# A helical minibinder against a Clostridium GIN domain protein

A glutamate stood on a loop at the edge of the binding site, its negative charge beside a stretch of β-strands rich in isoleucine, leucine, valine and methionine. This surface belonged to the target, an auto-transporter adhesin head GIN domain-containing protein from Clostridium. A 73-residue minibinder lay against it, making contact through its first two helices.

Target sequence: MKKIFTILSALLLLSFSMNNLTVNARTLNIQLSEGIYNIRDLKLMENTTYNIQNTSAGINLMIRMDGQQEVMESHRLLENSPKYNIGPLKYVDRIVILGPGTVTITE

Starting binder sequence: DTAIAILTILLQIAQNIRDQVQKGKKLDEFISEDFLKELVDFVLDRFKELAGNPEIGSLMNQIRTTYDEIMNN

Modelled complex:
């Protein structure tokens, strides 16, 4: 059974190596914990759409509201959620992240 | 204080929703009913250990009351 052990070891090494890969440095990758965020402080651009996902364990909730505190969108981000489109954003908007984990914003 | 800031903004959101619902708009124009319930439950549970602080306790009570007003007309 040395053949199976070798295959399993290779798969474990590949999994470990893939976890260490850095994505393109030009690609936006912002990790947010619980908090209230302004679009400018995140260095996000107005009139632009992004993606948000929960890359952690636990449930996170996301709300975007406008300058009049009206809810523009909300997302329930389950553990290891898919990506959701957010925006297009306005600089007056704020993003509220609730929960014990981290969420990731990408382009 | 992060807890006070989060509770304050959530209370303002809830009050805006309540005011619009009282004017006849439907809740689902703003937020799903299931998400709103989860949001309120999540926030109140997350900050429950701080409820002994009078300012935090007051905000949590106002959020709870405002939610009840939204759901009960």

All structures and binding outcomes described here were predicted by computation, and none was measured in an experiment. Each design made one replacement in the running best and was compared with it.

## 1. Arg46Leu

Leucine replaced Arg46 on the binder's second helix, which had formed a salt bridge with target Glu34 and rested against the loop residues Gly99 and Pro100. The design was a far poorer predicted binder and was set aside. It could not be placed reliably on the target, so the loss of the charge pair was only an inferred cause.

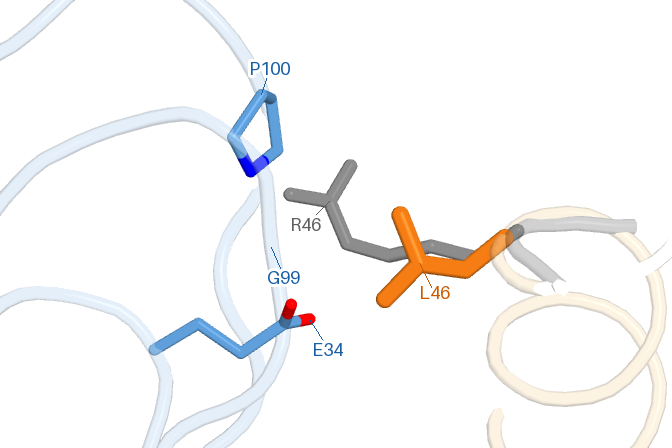
Arg46Leu laid onto the earlier design's pose, with the old side chain gray, the new one orange, and target Glu34, Gly99 and Pro100 blue. The close-ups each come from a single predicted structure, whose polar contacts are dashed; the text counts only contacts that most of the models share.

## 2. Arg46Val

The same arginine, the partner of target Glu34, was changed to valine. This replacement was expected to hurt badly, and the starting design remained the running best. No dependable bound arrangement emerged. Short and uncharged, valine presumably could neither reach the glutamate nor complement it.

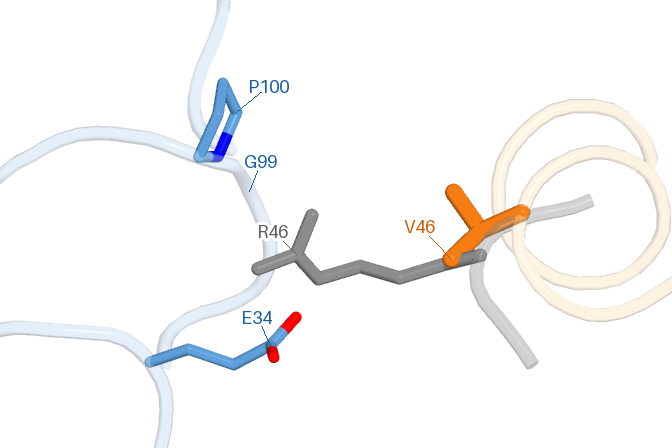
Arg46Val beside target Glu34, Gly99 and Pro100.

## 3. Ile9Leu

On the first helix, binder Ile9 lay against target Ile36 and Met65 and was exchanged for its isomer, leucine. The result was a better predicted binder and became the running best. Leu9 kept both contacts and also reached target Gln69. Branching farther from the backbone probably let the same nonpolar volume fit the surface more closely, and leucine also tends to favor a helix.

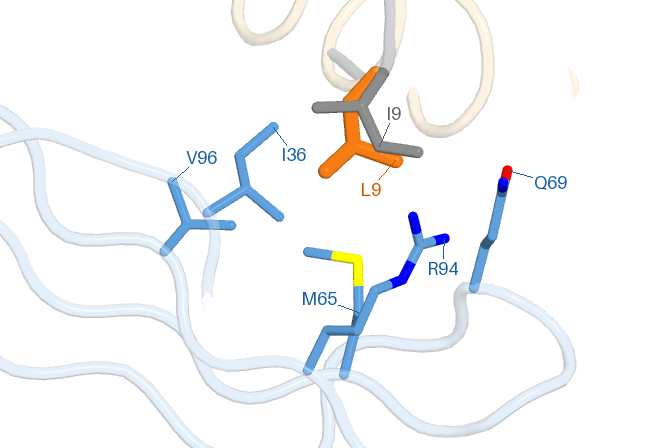
Ile9Leu near target Ile36, Met65 and Gln69, with the old binder laid onto the new pose.

## 4. Thr2Ile

Near the binder's amino terminus, isoleucine took the place of Thr2, which had only grazed target Glu34 and Gly35. Predicted binding was essentially unchanged, so threonine stayed. Ile2 did settle against Gly35, but this small contact at the margin apparently added little.

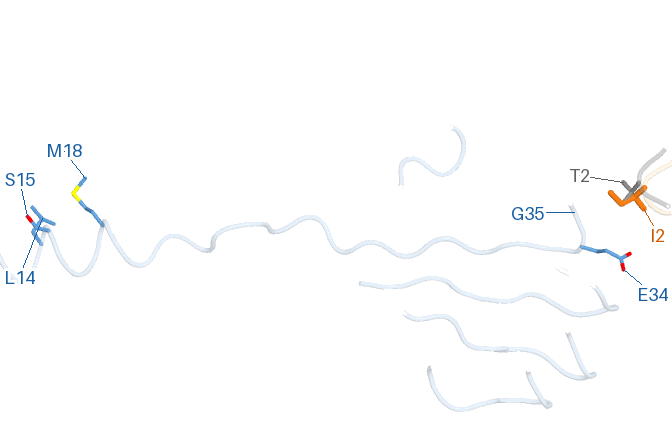
Thr2Ile with target Glu34 and Gly35, along with Leu14, Ser15 and Met18.

## 5. Arg46Trp

In the running best, binder Arg46 paired with target Glu34, lay along Gly99 and Pro100, and donated a hydrogen bond to the Gly99 backbone. Replacing it with tryptophan gave a much poorer predicted binder, which was dropped. Its position on the target was uncertain. Since small, medium and large nonpolar residues had all fared badly, the position seemed to need arginine's charge and hydrogen bonding more than bulk.

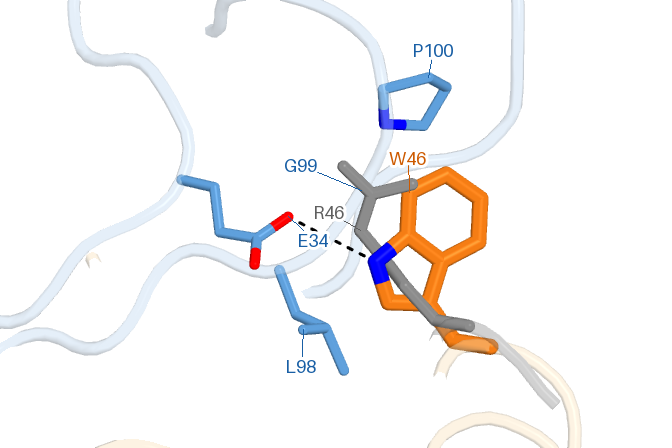
Arg46Trp with target Glu34, Leu98, Gly99 and Pro100.

## 6. Asn16Lys

Lysine was substituted for Asn16, a residue on the binder's first helix that scarcely reached target Gln68. The replacement was expected to help and was carried forward. Lys16 formed a hydrogen bond to the Gln68 backbone, probably because its longer side chain could span the gap. Elsewhere, binder Glu38 met target Leu61, while binder Arg46 lost its hydrogen bond to Gly99.

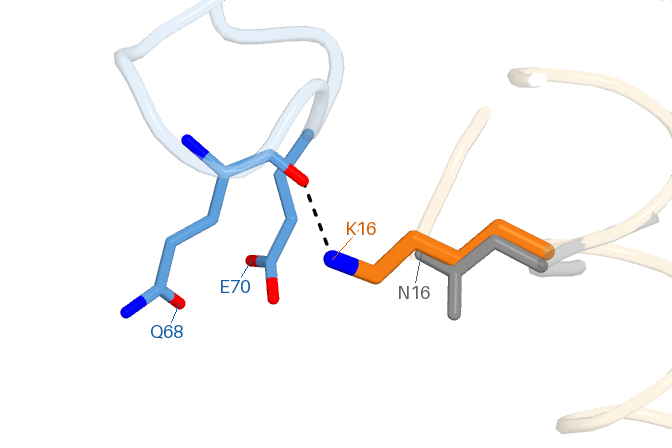
Asn16Lys next to target Gln68 and Glu70.

## 7. Phe35Arg

Binder Phe35, on the second helix, covered target Leu61, Ile63 and Ser74. With arginine in its place, the design was a far better predicted binder and took over as the running best.

Arg35 made a hydrogen bond to Ser74, suggesting that a long polar side chain suited this edge of the nonpolar patch. Contacts also shifted across the interface. Binder Thr2, Ile6 and Phe42 gained target Glu34, Val96 and Asn60, respectively, while binder Glu38, Phe42 and Arg46 lost their packing against target Leu61, Gly99 and Glu34. Some of the benefit may therefore have come from a reseating of the helices.

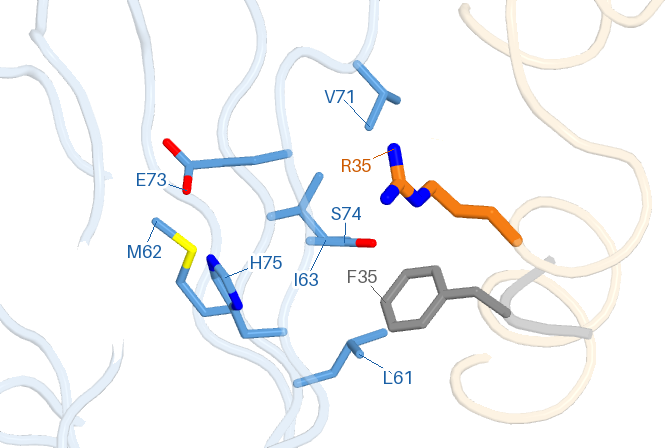
Phe35Arg among target Leu61, Ile63, Val71, Glu73 and Ser74.

## 8. Phe30His

In the loop between the binder's first two helices, Phe30 brushed target Val71 and was changed to histidine. The design was neither a better nor a poorer predicted binder, and the running best stood. His30 formed a hydrogen bond with target Glu70, which may have done little more than replace bonds that both groups could make with water.

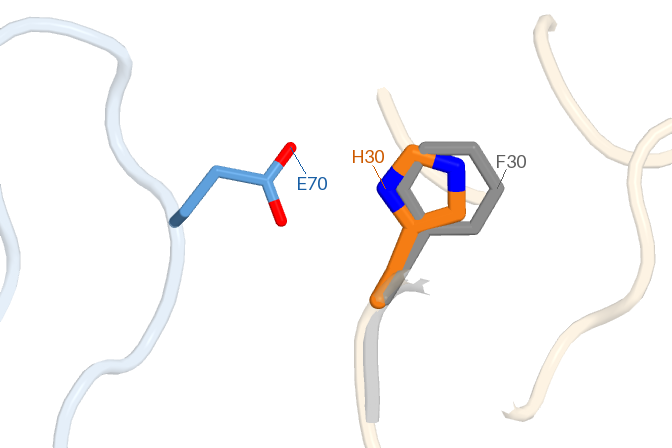
Phe30His beside target Glu70.

## 9. Leu9Ala

Binder Leu9, resting on target Ile36 and Met65, was cut back to alanine. This was expected to hurt greatly, so leucine was retained. Ala9 hardly reached either partner, and new contacts from binder Ile13 to target Val71 and from binder Phe42 to target Gly99 did not compensate. Together with the isoleucine comparison, this suggested that both nonpolar volume and shape mattered here.

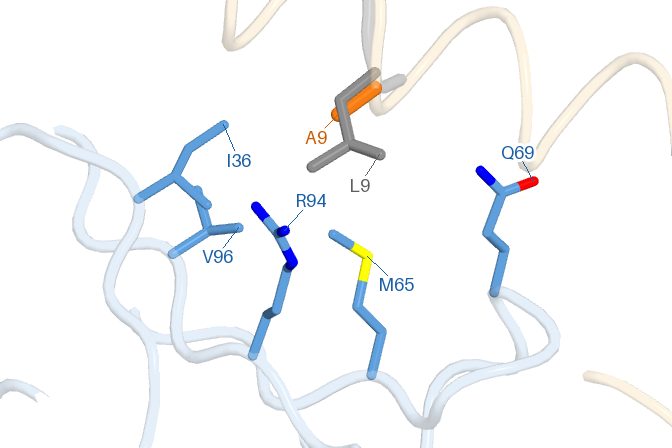
Leu9Ala facing target Ile36, Met65, Gln69, Arg94 and Val96.

## 10. Ile6Met

Methionine replaced Ile6, which projected from the binder's first helix among target Glu34, Ile36, Val96 and Leu98. A far poorer predicted binder resulted and was discarded. Met6 kept all those neighbors and added Gly35, although binder Phe47 lost touch with target Glu34. The contacts did not readily explain so large a decline; the cost of ordering a more flexible side chain was one possibility.

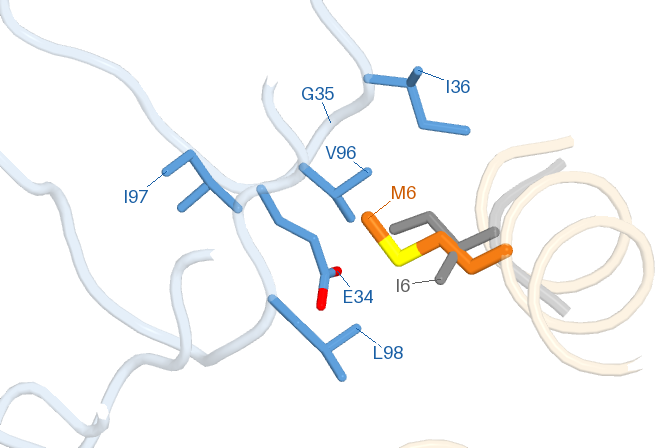
Ile6Met among target Glu34, Gly35, Ile36, Val96 and Leu98.

## 11. Ile6Phe

Binder Ile6, with the same target neighbors, was next changed to phenylalanine. The replacement was expected to hurt severely, and isoleucine stayed. No trustworthy model of the complex was obtained, but a rigid ring may have been too large for the space. Both replacements at this position pointed to a preference for a compact, branched side chain.

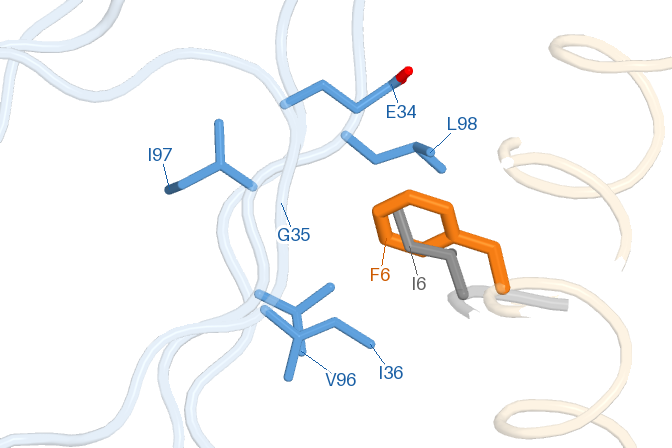
Ile6Phe with target Glu34 to Ile36 and Val96 to Leu98.

## 12. Phe42Leu

The ring of Phe42, on the binder's second helix, spread across target Ile59, Asn60, Leu61 and Leu98. Leucine at this position made a much poorer predicted binder and was not kept. Of those partners Leu42 held only Leu61, and the hydrogen bond from binder Arg46 to the target Gly99 backbone, present again in the running best, was lost. The broad aromatic face probably bridged a span that leucine could not.

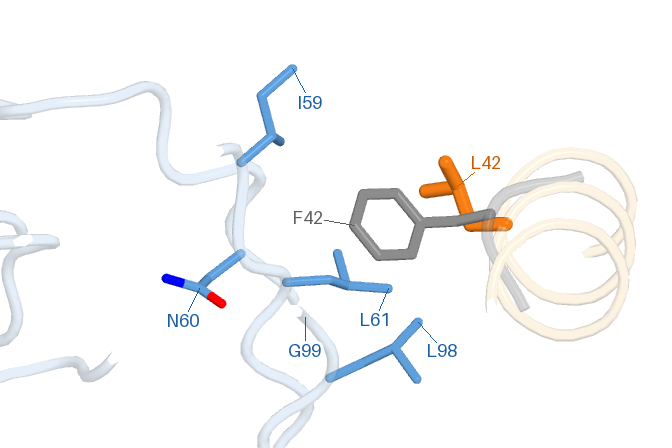
Phe42Leu against target Ile59, Asn60, Leu61, Leu98 and Gly99.

## 13. Leu39Tyr

Tyrosine was introduced at binder Leu39, a second-helix residue seated on target Leu61 and Ile63. As a predicted binder the design fell far below the running best and was abandoned. Tyr39 kept Leu61 and hydrogen-bonded to target Ser74, but gave up Ile63. Binder Lys16 also gained a salt bridge with target Glu70, and binder Phe42 reached target Gly99. These additions apparently could not offset the poor fit of a large, polar-tipped ring on an aliphatic patch.

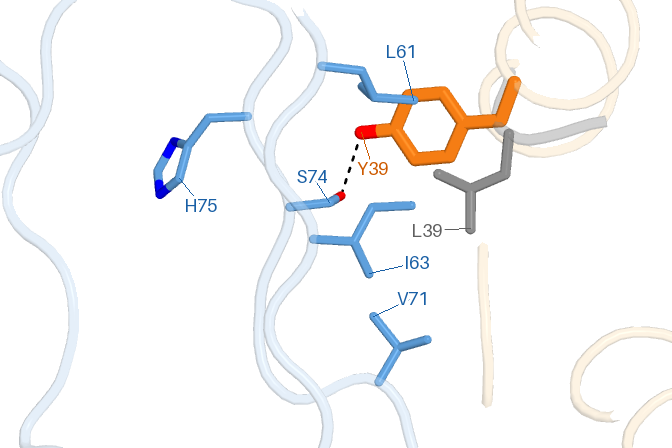
Leu39Tyr near target Leu61, Ile63, Val71, Ser74 and His75.

## 14. Leu39Ala

The same binder leucine, over target Leu61 and Ile63, was shortened to alanine. This was expected to do substantial harm, and the running best was unchanged. Ala39 retained only a glancing contact with Leu61, though binder Phe42 picked up target Gly99. The truncation probably left a gap between the helix and the strands.

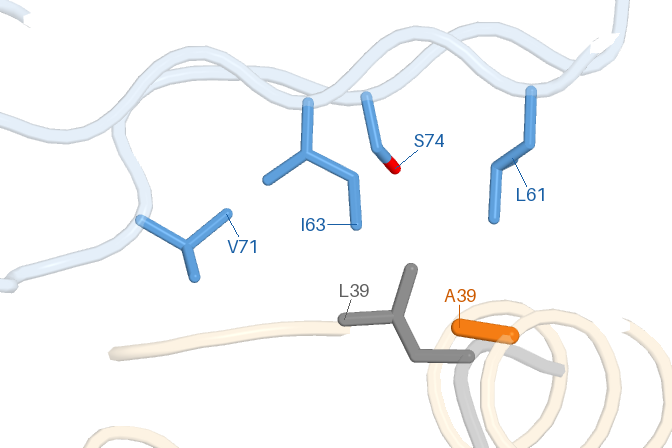
Leu39Ala above target Leu61, Ile63, Val71 and Ser74.

## 15. Ala5Glu

Glutamate replaced Ala5, which lay on the binder's first helix just within reach of target Ile36. The design was a far poorer predicted binder, so alanine remained. Glu5 touched Ile36 just as lightly, leaving the result unexplained by contacts. A negative charge may have been unwelcome near that nonpolar residue and target Glu34.

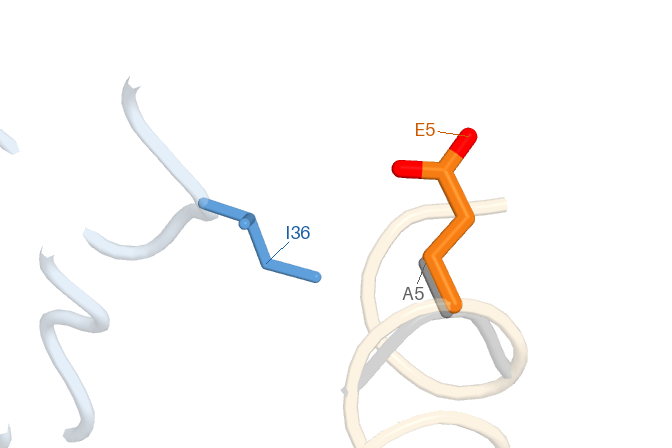
Ala5Glu beside target Ile36.

## 16. Leu39Ile

Binder Leu39, still in contact with target Leu61 and Ile63, was exchanged for isoleucine. The replacement was expected to help, and this design became the running best. Ile39 kept Ile63 and traded Leu61 for target Val71, while binder Arg46 lost a contact with target Leu98. Unlike tyrosine or alanine, isoleucine preserved the size and aliphatic character of leucine, and its branching probably matched the strands better.

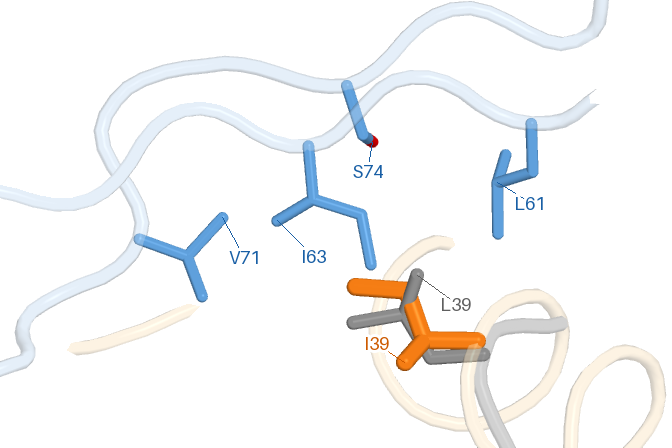
Leu39Ile with target Leu61, Ile63, Val71 and Ser74.

## 17. Leu10Met

On the first helix, binder Leu10 made only faint contact with target Ile63 and Leu98. Changing it to methionine left predicted binding about where it was, and the replacement was not adopted. Met10 lay more fully against Ile63, a gain perhaps balanced by its greater flexibility.

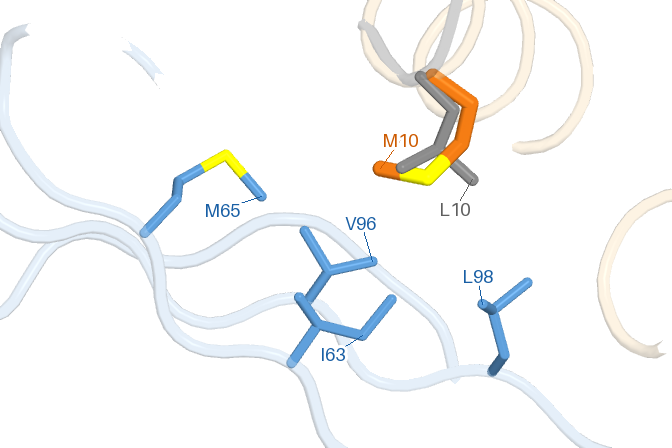
Leu10Met facing target Ile63, Met65, Val96 and Leu98.

## 18. Leu10Pro

Proline was then placed at binder Leu10, on the fringe of target Ile63 and Leu98. The outcome was a much poorer predicted binder, and leucine was kept. Pro10 had no consistent target contact, and binder Thr2, Ile6 and Val43 lost target Glu34, Val96 and Leu98, respectively. Because proline cannot donate a backbone hydrogen bond, it probably distorted the first helix and disturbed the surrounding interface.

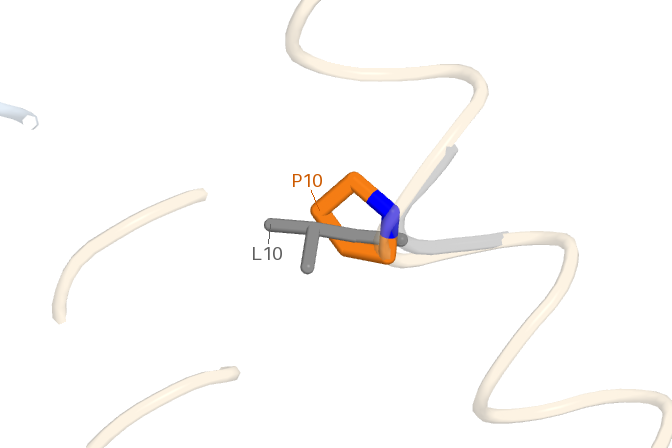
Leu10Pro with the old binder laid onto the new pose and no target residue close enough to be drawn.

## The best design and what the target favored

The best design overall was design 16, which combined Ile9Leu, Asn16Lys, Phe35Arg and Leu39Ile. It was a far better predicted binder than the start, and its interface was modelled with confidence.

Final binder sequence: DTAIAILTLLLQIAQKIRDQVQKGKKLDEFISEDRLKEIVDFVLDRFKELAGNPEIGSLMNQIRTTYDEIMNN

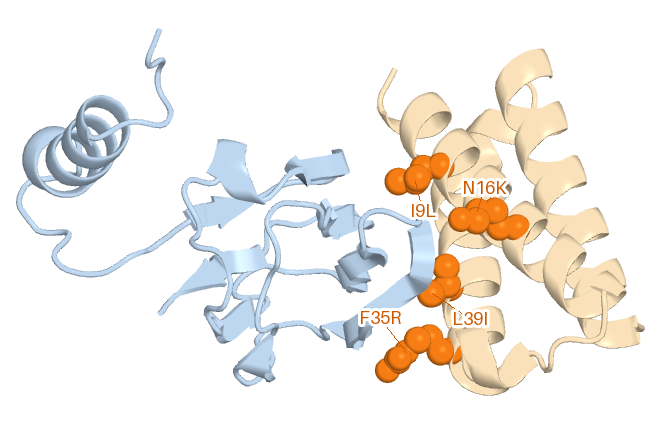
The final complex, with the target pale blue, the binder pale orange and the side chains that differ from the start as orange spheres.

The predictions favored a closely fitted nonpolar center. This meant a compact isoleucine at binder position 6 against target Ile36, Val96 and Leu98, leucine at 9 over target Ile36 and Met65, isoleucine at 39 on target Ile63 and Val71, and a broad phenylalanine at 42 spanning target Ile59, Leu61 and Leu98. Binder Ile13, Ile31, Val43 and Phe47 extended this surface, and Gln12 hydrogen-bonded to target Gln69, but none of these was varied.

Around that center, the predictions favored long, positively charged hydrogen-bond donors on the binder: Arg46 for target Glu34 and the Gly99 backbone, Arg35 for target Ser74, and Lys16 for the backbone of target Gln68. Added contacts at binder positions 2, 10 and 30 made little predicted difference. The replacements to avoid, on this computed evidence, were nonpolar residues at 46, smaller ones at 9, 39 or 42, aromatic rings at 6 or 39, methionine at 6, glutamate at 5 and proline at 10.